How does an antibody get a grip on a surface where acids and greasy side chains lie next to one another? Covering a leucine or a phenylalanine is usually favorable, but covering the carboxylate beside it strips away water, and something has to pay for that. This is the problem posed by a largely helical site on our target, an archaeal HEPN domain-containing protein.

Here is the target: MRKELLWEDCIFNKSCLKTLPDKAKAKSLIDTAKGRIDYSQRNVMDKTSANYIFENYYTSMLELLHAVVILNGFKVRNHICLGFYLRDVLTREDLFSLFDDCRSKRNSLVYSGKRMEFEVAKESVSKCKILIKELSKLI

And here is the antibody Fv we start from: VH: QVQLVQSGAEVKKPGASVKVSCKASGYIFDALAFHWVRQAPGQGLEWMGRIRIFLQRTKYAPRLQDRVTMTRDTSTSTVYMELSSLRSEDTAVYYCARRRSLYNLYWGQGTTVTVSS VL: DVVMTQSPLSLPVTLGQPASISCKSSQSRPRGRIKYFRNWFQQRPGQSPRRLIYEASNRASGVPDRFSGSGSGTDFTLKISRVEAEDVGVYYCMQLDVRSMTFGQGTRLEIK

Predicted structure:
Amino acid sequence: MRKELLWEDCIFNKSCLKTLPDKAKAKSLIDTAKGRIDYSQRNVMDKTSANYIFENYYTSMLELLHAVVILNGFKVRNHICLGFYLRDVLTREDLFSLFDDCRSKRNSLVYSGKRMEFEVAKESVSKCKILIKELSKLI
Amino acid sequence: QVQLVQSGAEVKKPGASVKVSCKASGYIFDALAFHWVRQAPGQGLEWMGRIRIFLQRTKYAPRLQDRVTMTRDTSTSTVYMELSSLRSEDTAVYYCARRRSLYNLYWGQGTTVTVSS
Amino acid sequence: DVVMTQSPLSLPVTLGQPASISCKSSQSRPRGRIKYFRNWFQQRPGQSPRRLIYEASNRASGVPDRFSGSGSGTDFTLKISRVEAEDVGVYYCMQLDVRSMTFGQGTRLEIK
């Protein structure tokens, strides 16, 4: 349902506000994201840890995406509209696909209590790492 | 009151190009998308394309994609539509439009382009 | 591709009488929501299109209450309860797709 909306709909419904770029906030988000990535890299991924490691990488990816958006003069209130920034503003439908899949998997963990199979968690971590690499180029 | 103010009427010969401007107001100009729509005499409305202002991202109607170019100038809050290799069937009123809200549109006053030999 | 089909294409009406214009979409679910982005526009001679109805049934600001919209699925209708001289013009239905617009052919309303 929400995928048929556009980035502009986020502006009109105030899920996204045009603002001045905020370098200090962006730096704080980037620093926090990097710290969490460093921590997560030191952990061995196995069947008991994989879902937690995924959540860490997802959170860091999200912080970097917020930082990119804030540096470009927008304040975004929800994850769906962050995805629309990738798809509609950056024209990166490939990154949107990865982001939306990771978002869906993370929502299943939080709201339904459904744990990911180990191989699915590994794949989702890999998708988050691709997103982190690509978003880092925009910072 | 928000207004979209378009450039004046143009008379062109076949094979020429025309560039129509549409000036908007508002501090969120950079966050918006604008559409161009035309109407030939006695005909209905035809969507030509859309431009997202931030990073100048465009999508054009397939019939026109080889001849239409949409650009913007953020310093003057103006969008442009250029149509090349003009033909007599390109004689039309050209409108810019933008979304006002989730479901509402603002329209420019229209620009008449006449292509005649 | 979505096609929007209006009926009738020409509508002569006597002043004070009702008018009705039909619009059909070739697609029952434009991206999962049938009713959103369904609009009616009025174009008076020499003027830009003006929105009358949005979301199939909501009157835009400043539109007289003699205008009403209704419908569901692929079919929706614009009605004018009592046609006035200022109602002369062409009426378009429109569906906003995610990245584009689709217009009906237009209905030319005239006073007999």

Every structure and every verdict on binding here comes from computation, and none from experiment. Residues are numbered sequentially along each chain rather than by an antibody scheme. Each candidate is made from, and compared with, the best design so far, which we call the parent.

In the starting model, the VH loops lie over the target's Ile11, Phe12, Phe74 and Val89, while VL reaches its N-terminal residues. Salt bridges join VH Arg52, VH Arg99 and VL Arg99 to the target's Glu8, Asp9 and Glu93, respectively.

We begin with VH Arg99Trp, and predicted affinity is lower. In the parent, this CDR-H3 arginine pairs with the target's Asp9 and rests against Phe12. Tryptophan could plausibly cover a ring, but it has no charge to offer the acid. The candidate cannot be placed reliably on the target, so that explanation is an inference from the old contacts.

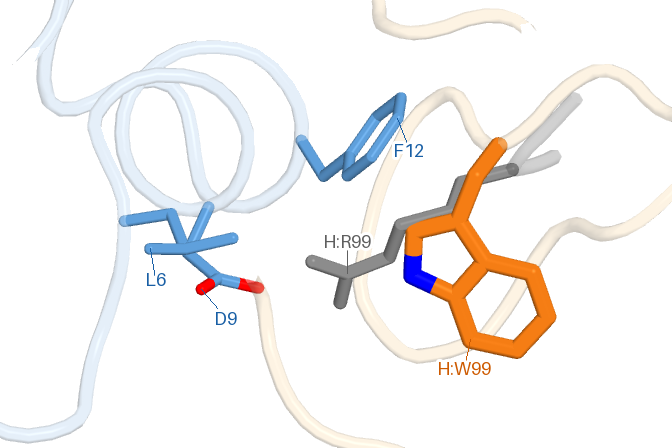
VH Arg99Trp, with the old side chain in gray, the new one in orange, and target Leu6, Asp9 and Phe12 in blue. The close-ups each come from a single predicted structure, whose polar contacts are dashed; the text counts only contacts that most of the models share.

VH Ser101Phe, in the same loop, is predicted to be damaging. The serine only grazes the target's Phe12, and one might imagine a second ring stacking there. No dependable complex emerges, however. Perhaps the loop lacks room for so large a group.

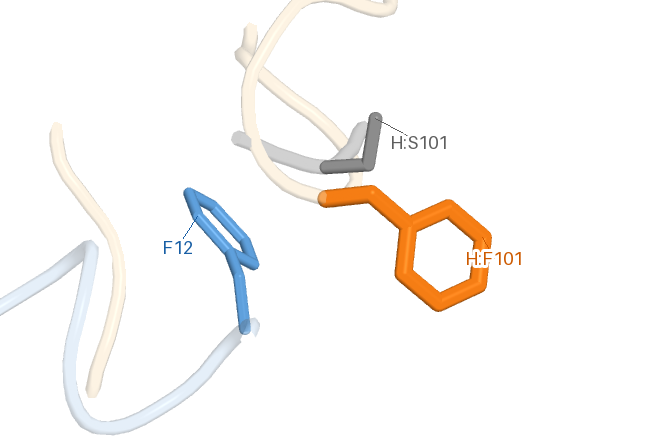
VH Ser101Phe beside target Phe12.

Moving to CDR-H2, VH Phe54Trp is expected to reduce affinity. The phenylalanine lies against the target's Asn72 and Val89, whereas the position of the tryptophan is uncertain. Aromatic character alone seems insufficient, and the size and shape of the ring may matter.

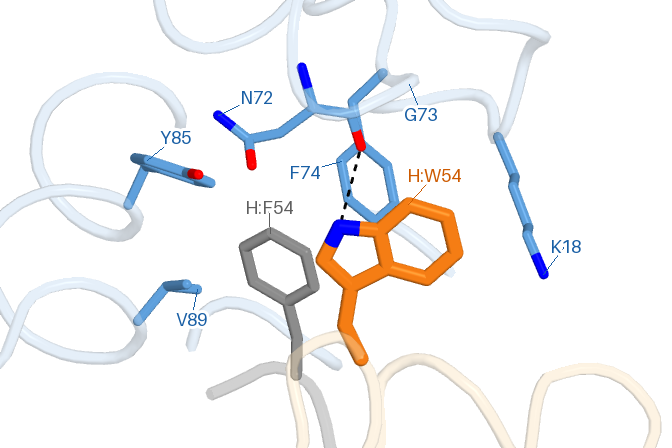
VH Phe54Trp among target Asn72, Phe74, Tyr85 and Val89.

The double mutation VH Ala33Gly/Arg100His lowers predicted affinity. The alanine, in CDR-H1, sits against the target's Glu8, and the arginine, in CDR-H3, just brushes Phe12. Glycine removes a methyl group and loosens the backbone, while histidine gives up most of a positive charge. We have no trustworthy new contacts and cannot divide the blame.

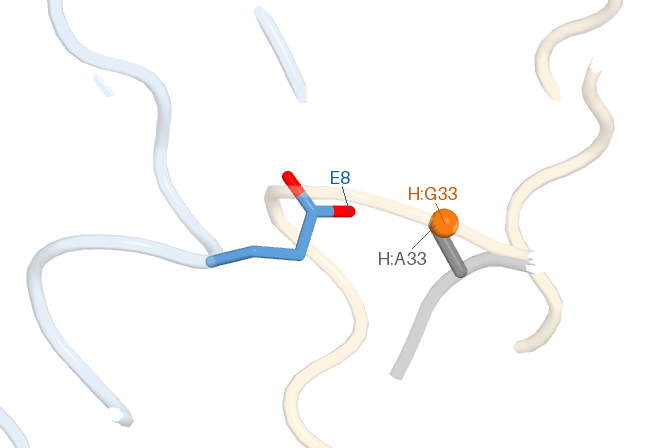
VH Ala33Gly next to target Glu8.

With VH Phe54Val, predicted affinity is lower. Valine is still hydrophobic, but it is probably too short to span the target's Asn72 and Val89 as the ring does. The model settles on no convincing arrangement for this candidate.

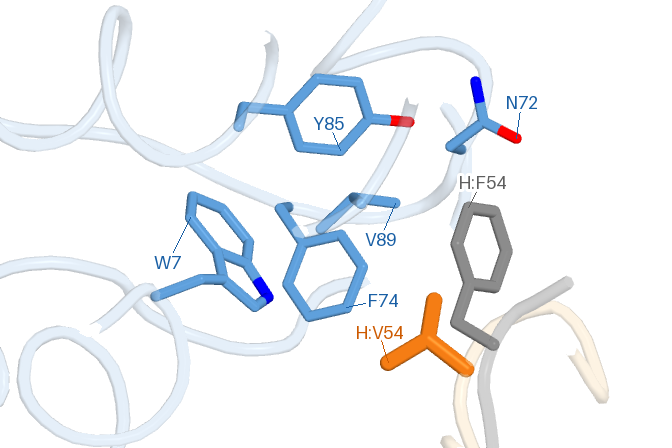
VH Phe54Val with target Trp7, Asn72, Phe74, Tyr85 and Val89.

VH Ala31Val is predicted to be damaging. This CDR-H1 alanine nestles against the target's Ile11 and Phe74, hydrophobic neighbors that might seem to invite more carbon. Yet the valine candidate has no well-defined binding mode. A reasonable reading is that a methyl group already fills the space and a branched side chain crowds it.

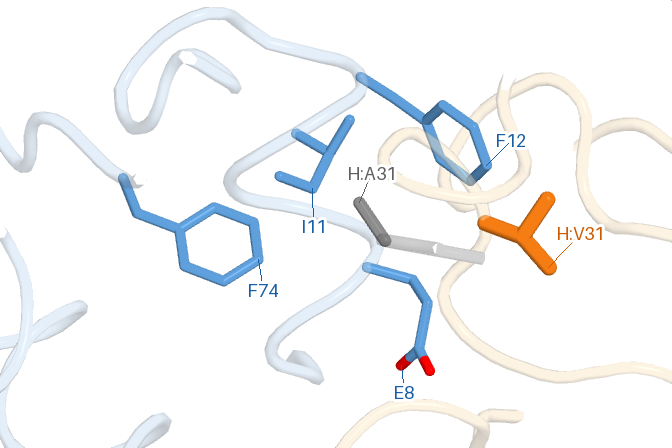
VH Ala31Val near target Glu8, Ile11, Phe12 and Phe74.

Now take VH Arg52Leu/VL Arg99Gln, which is expected to reduce affinity. In the parent, VH Arg52 pairs with the target's Glu8 and leans on Asp88, while VL Arg99, in CDR-L3, pairs with Glu93. Neither replacement can form a salt bridge, and the predicted complex is unreliable. Losing both charges may be too costly, but that does not tell us whether either arginine is needed individually.

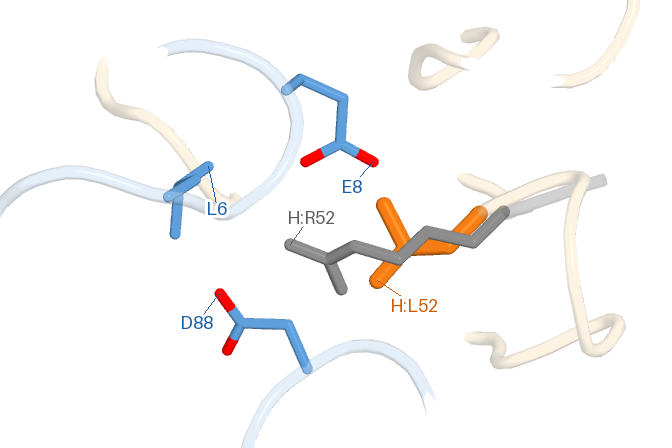
VH Arg52Leu with target Leu6, Glu8 and Asp88.

For VH Phe54Val/VL Arg33Asp, predicted affinity is lower. The ring that meets the target's Asn72 and Val89 is removed, and a CDR-L1 residue touching its Met1 reverses charge. Where the new side chains go is unresolved. Since the valine is unfavorable by itself, we learn little about the aspartate.

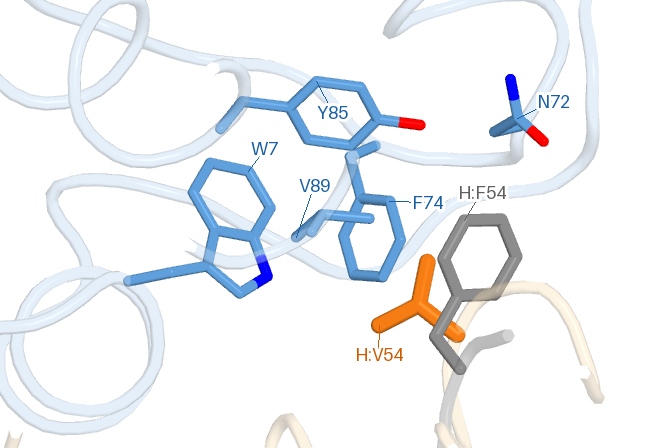
VH Phe54Val facing target Asn72, Phe74, Tyr85 and Val89.

VH Arg57Ile, in CDR-H2, is predicted to be damaging. The arginine lies along the target's Thr91 without forming a salt bridge, and the isoleucine candidate gives no firm placement. That modest contact does not really explain the loss, though a long, flexible, polar side chain may suit this spot.

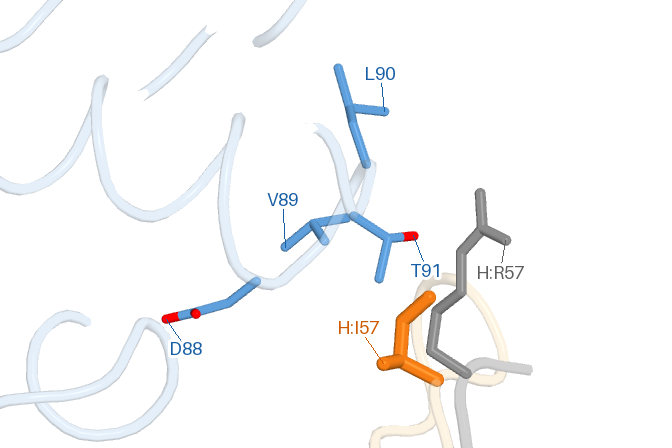
VH Arg57Ile alongside target Asp88, Val89, Leu90 and Thr91.

The pair VH Phe54Met/Leu102Phe is expected to reduce affinity. Methionine puts a flexible chain in place of the flat ring by the target's Asn72 and Val89, and phenylalanine adds bulk where the CDR-H3 leucine touches Asp9. Either could disturb the fit, and there is no credible model of the complex to help us choose.

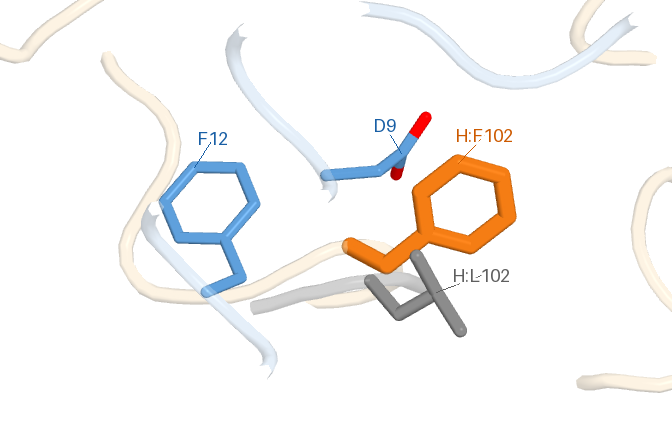
VH Leu102Phe near target Asp9 and Phe12.

With VH Arg52Phe, predicted affinity is higher. This CDR-H2 position gives up its salt bridge to the target's Glu8 and its contact with Asp88, and the new ring settles against Val89. The neighbors adjust: VH Leu32 gains contact with target Glu8 and Ile11, and VH Arg57 with target Leu90. Meanwhile, VH Tyr27 leaves target Lys18, and VH Ala33 no longer packs against Glu8.

Why might a salt bridge be expendable? Its attraction has to offset the cost of dehydrating two charges, whereas a ring on a valine buries nonpolar surface cheaply. The earlier leucine here came with another mutation, so we cannot say whether the ring itself is essential. VH Arg52Phe is carried forward, and this candidate replaces the starting design as the parent.

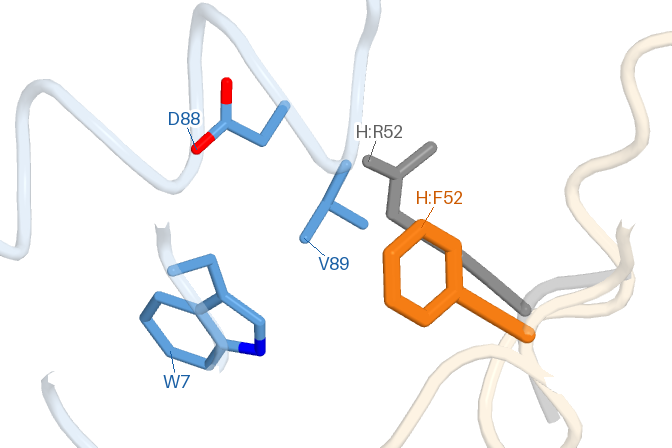
VH Arg52Phe with target Trp7, Asp88 and Val89.

On this parent, VH Asp30Thr/Ala31Asp is predicted to be severely damaging. VH Asp30 makes only glancing contact with the target's Lys18, while VH Ala31 sits on its Ile11 and Phe74. In effect, the mutations move a negative charge away from a lysine and onto a hydrophobic patch. That is a likely source of trouble, although the candidate cannot be positioned with confidence and neither mutation is tested alone.

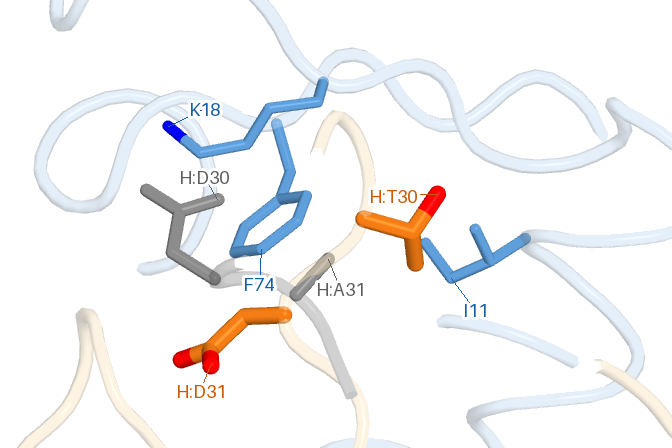
VH Asp30Thr/Ala31Asp beside target Ile11, Lys18 and Phe74.

Predicted affinity for VH Ser101Pro/VL Tyr36Arg is far lower. The serine hardly meets the target's Phe12, but the CDR-L1 tyrosine hydrogen-bonds to target Arg2 and lies against both Arg2 and Glu4. An arginine there could bring like charges together, and proline could distort CDR-H3. With no reliable structure, both possibilities stay open.

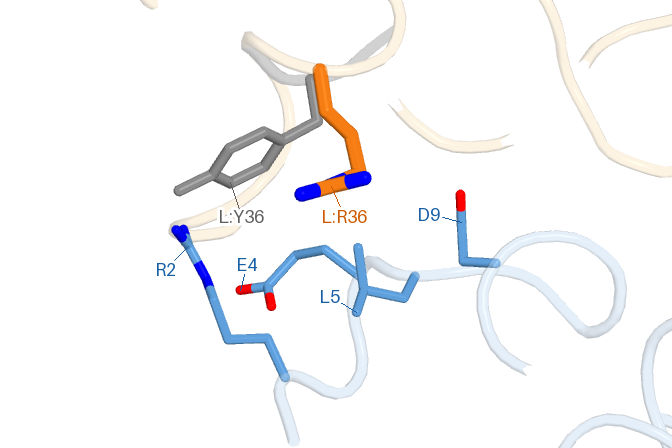
VL Tyr36Arg among target Arg2, Glu4, Leu5 and Asp9.

VH Phe54Val, now in the company of VH Phe52, is expected to reduce affinity. This time we can inspect the new contacts. The parent's ring reaches the target's Asn72, Phe74, Tyr85 and Val89, and valine keeps only Phe74. VH Ala31 gains a backbone hydrogen bond to target Trp7, but VH Leu32 loses its hold on Ile11. The shorter side chain apparently leaves too much of the patch uncovered, so the phenylalanine stays.

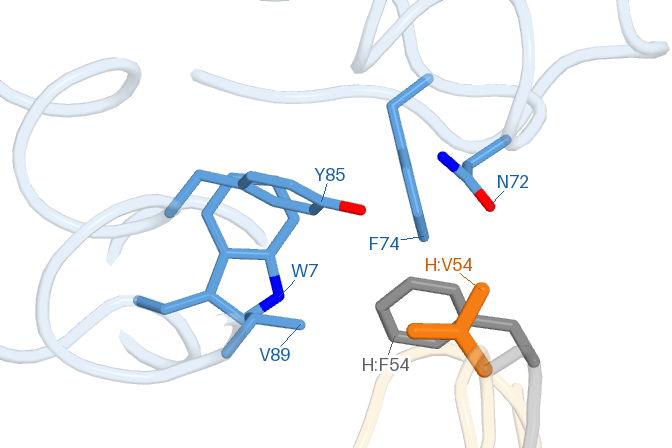
VH Phe54Val surrounded by target Trp7, Asn72, Phe74, Tyr85 and Val89.

VL Arg33Asp/Leu96Tyr is expected to enhance affinity greatly. In CDR-L1, an arginine that rests against the target's Glu4 becomes an aspartate that forms a salt bridge with Arg2. In CDR-L3, a leucine that scarcely reaches the target's Leu6 becomes a tyrosine that presses against it and hydrogen-bonds to Glu8. Tyrosine seems well matched to such a mixed surface, with a ring for the leucine and a hydroxyl for the acid.

Elsewhere, the backbone of VH Ala31 gains a hydrogen bond to target Trp7, VH Arg50 gains one to the backbone of target Val89, and VL Val98 meets target Glu8. VL Tyr36 stops packing against target Arg2. The tyrosine is never tested alone, and the aspartate appears otherwise only with an unfavorable partner, so the credit belongs to the pair. Both mutations pass into the new parent.

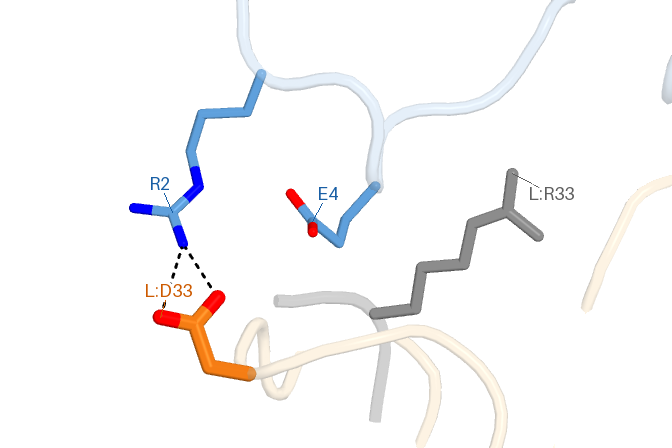
VL Arg33Asp with target Arg2 and Glu4.

VH Ala33Lys/Leu102Arg gives a much lower predicted affinity. The alanine hydrogen-bonds through its backbone to the target's Glu8, and the leucine lightly skims Asp9 and Phe12. Positive charges near those acids sound attractive, but the candidate finds no secure placement. VH Arg99 already pairs with both acids, so extra long cations may bring mostly crowding and repulsion. We cannot separate the two effects, and the parent is kept.

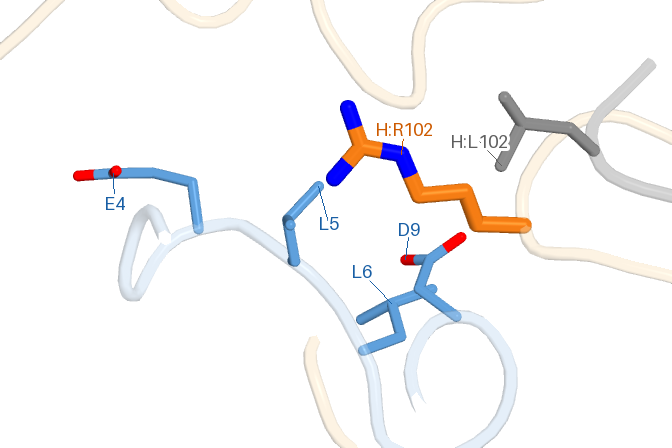
VH Leu102Arg near target Glu4, Leu5, Leu6 and Asp9.

The best design overall therefore carries VH Arg52Phe and VL Arg33Asp/Leu96Tyr, and its predicted affinity is far higher than that of the starting antibody.

Here is its sequence: VH: QVQLVQSGAEVKKPGASVKVSCKASGYIFDALAFHWVRQAPGQGLEWMGRIFIFLQRTKYAPRLQDRVTMTRDTSTSTVYMELSSLRSEDTAVYYCARRRSLYNLYWGQGTTVTVSS VL: DVVMTQSPLSLPVTLGQPASISCKSSQSRPRGDIKYFRNWFQQRPGQSPRRLIYEASNRASGVPDRFSGSGSGTDFTLKISRVEAEDVGVYYCMQYDVRSMTFGQGTRLEIK

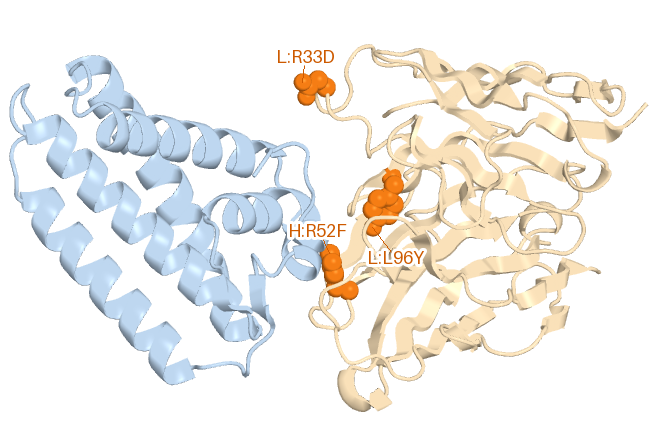
The final complex, with the target in pale blue, the antibody in pale orange, and the side chains that differ from the start as orange spheres.

So what does this target want? The predictions favor closely fitted hydrophobic side chains on VH: a small alanine at 31 against the target's Ile11 and Phe74, leucine at 32 over Ile11 and Phe12, phenylalanine at 52 on Val89, and phenylalanine at 54 against Asn72, Phe74 and Tyr85. On VL, they favor tyrosine at 36 along the target's Glu4, Leu5 and Leu6, and the combination of tyrosine at 96, serving Leu6 and Glu8, with aspartate at 33, facing Arg2.

They also favor charges that have specific partners. In the final model, VH Arg99 pairs with target Glu8 and Asp9, VH Asp30 with target Lys18, and VL Arg99 with target Glu93. VL Arg31 pairs with target Asp88, although it sits close to the like charge of Arg87. VH Arg50 and Arg57 hydrogen-bond to the target's backbone from Asp88 to Leu90.

The predictions argue against resizing VH Phe54, enlarging VH Ala31 or Ser101, and trading VH Arg99 or Arg57 for a hydrophobic residue. Less directly, because the mutations come in pairs, they warn against moving an acid onto the target's Ile11 and Phe74 or crowding more cations around its Glu8 and Asp9. What they favor is nonpolar surface covered by a side chain of matching shape, with a well-placed polar partner for the charges alongside.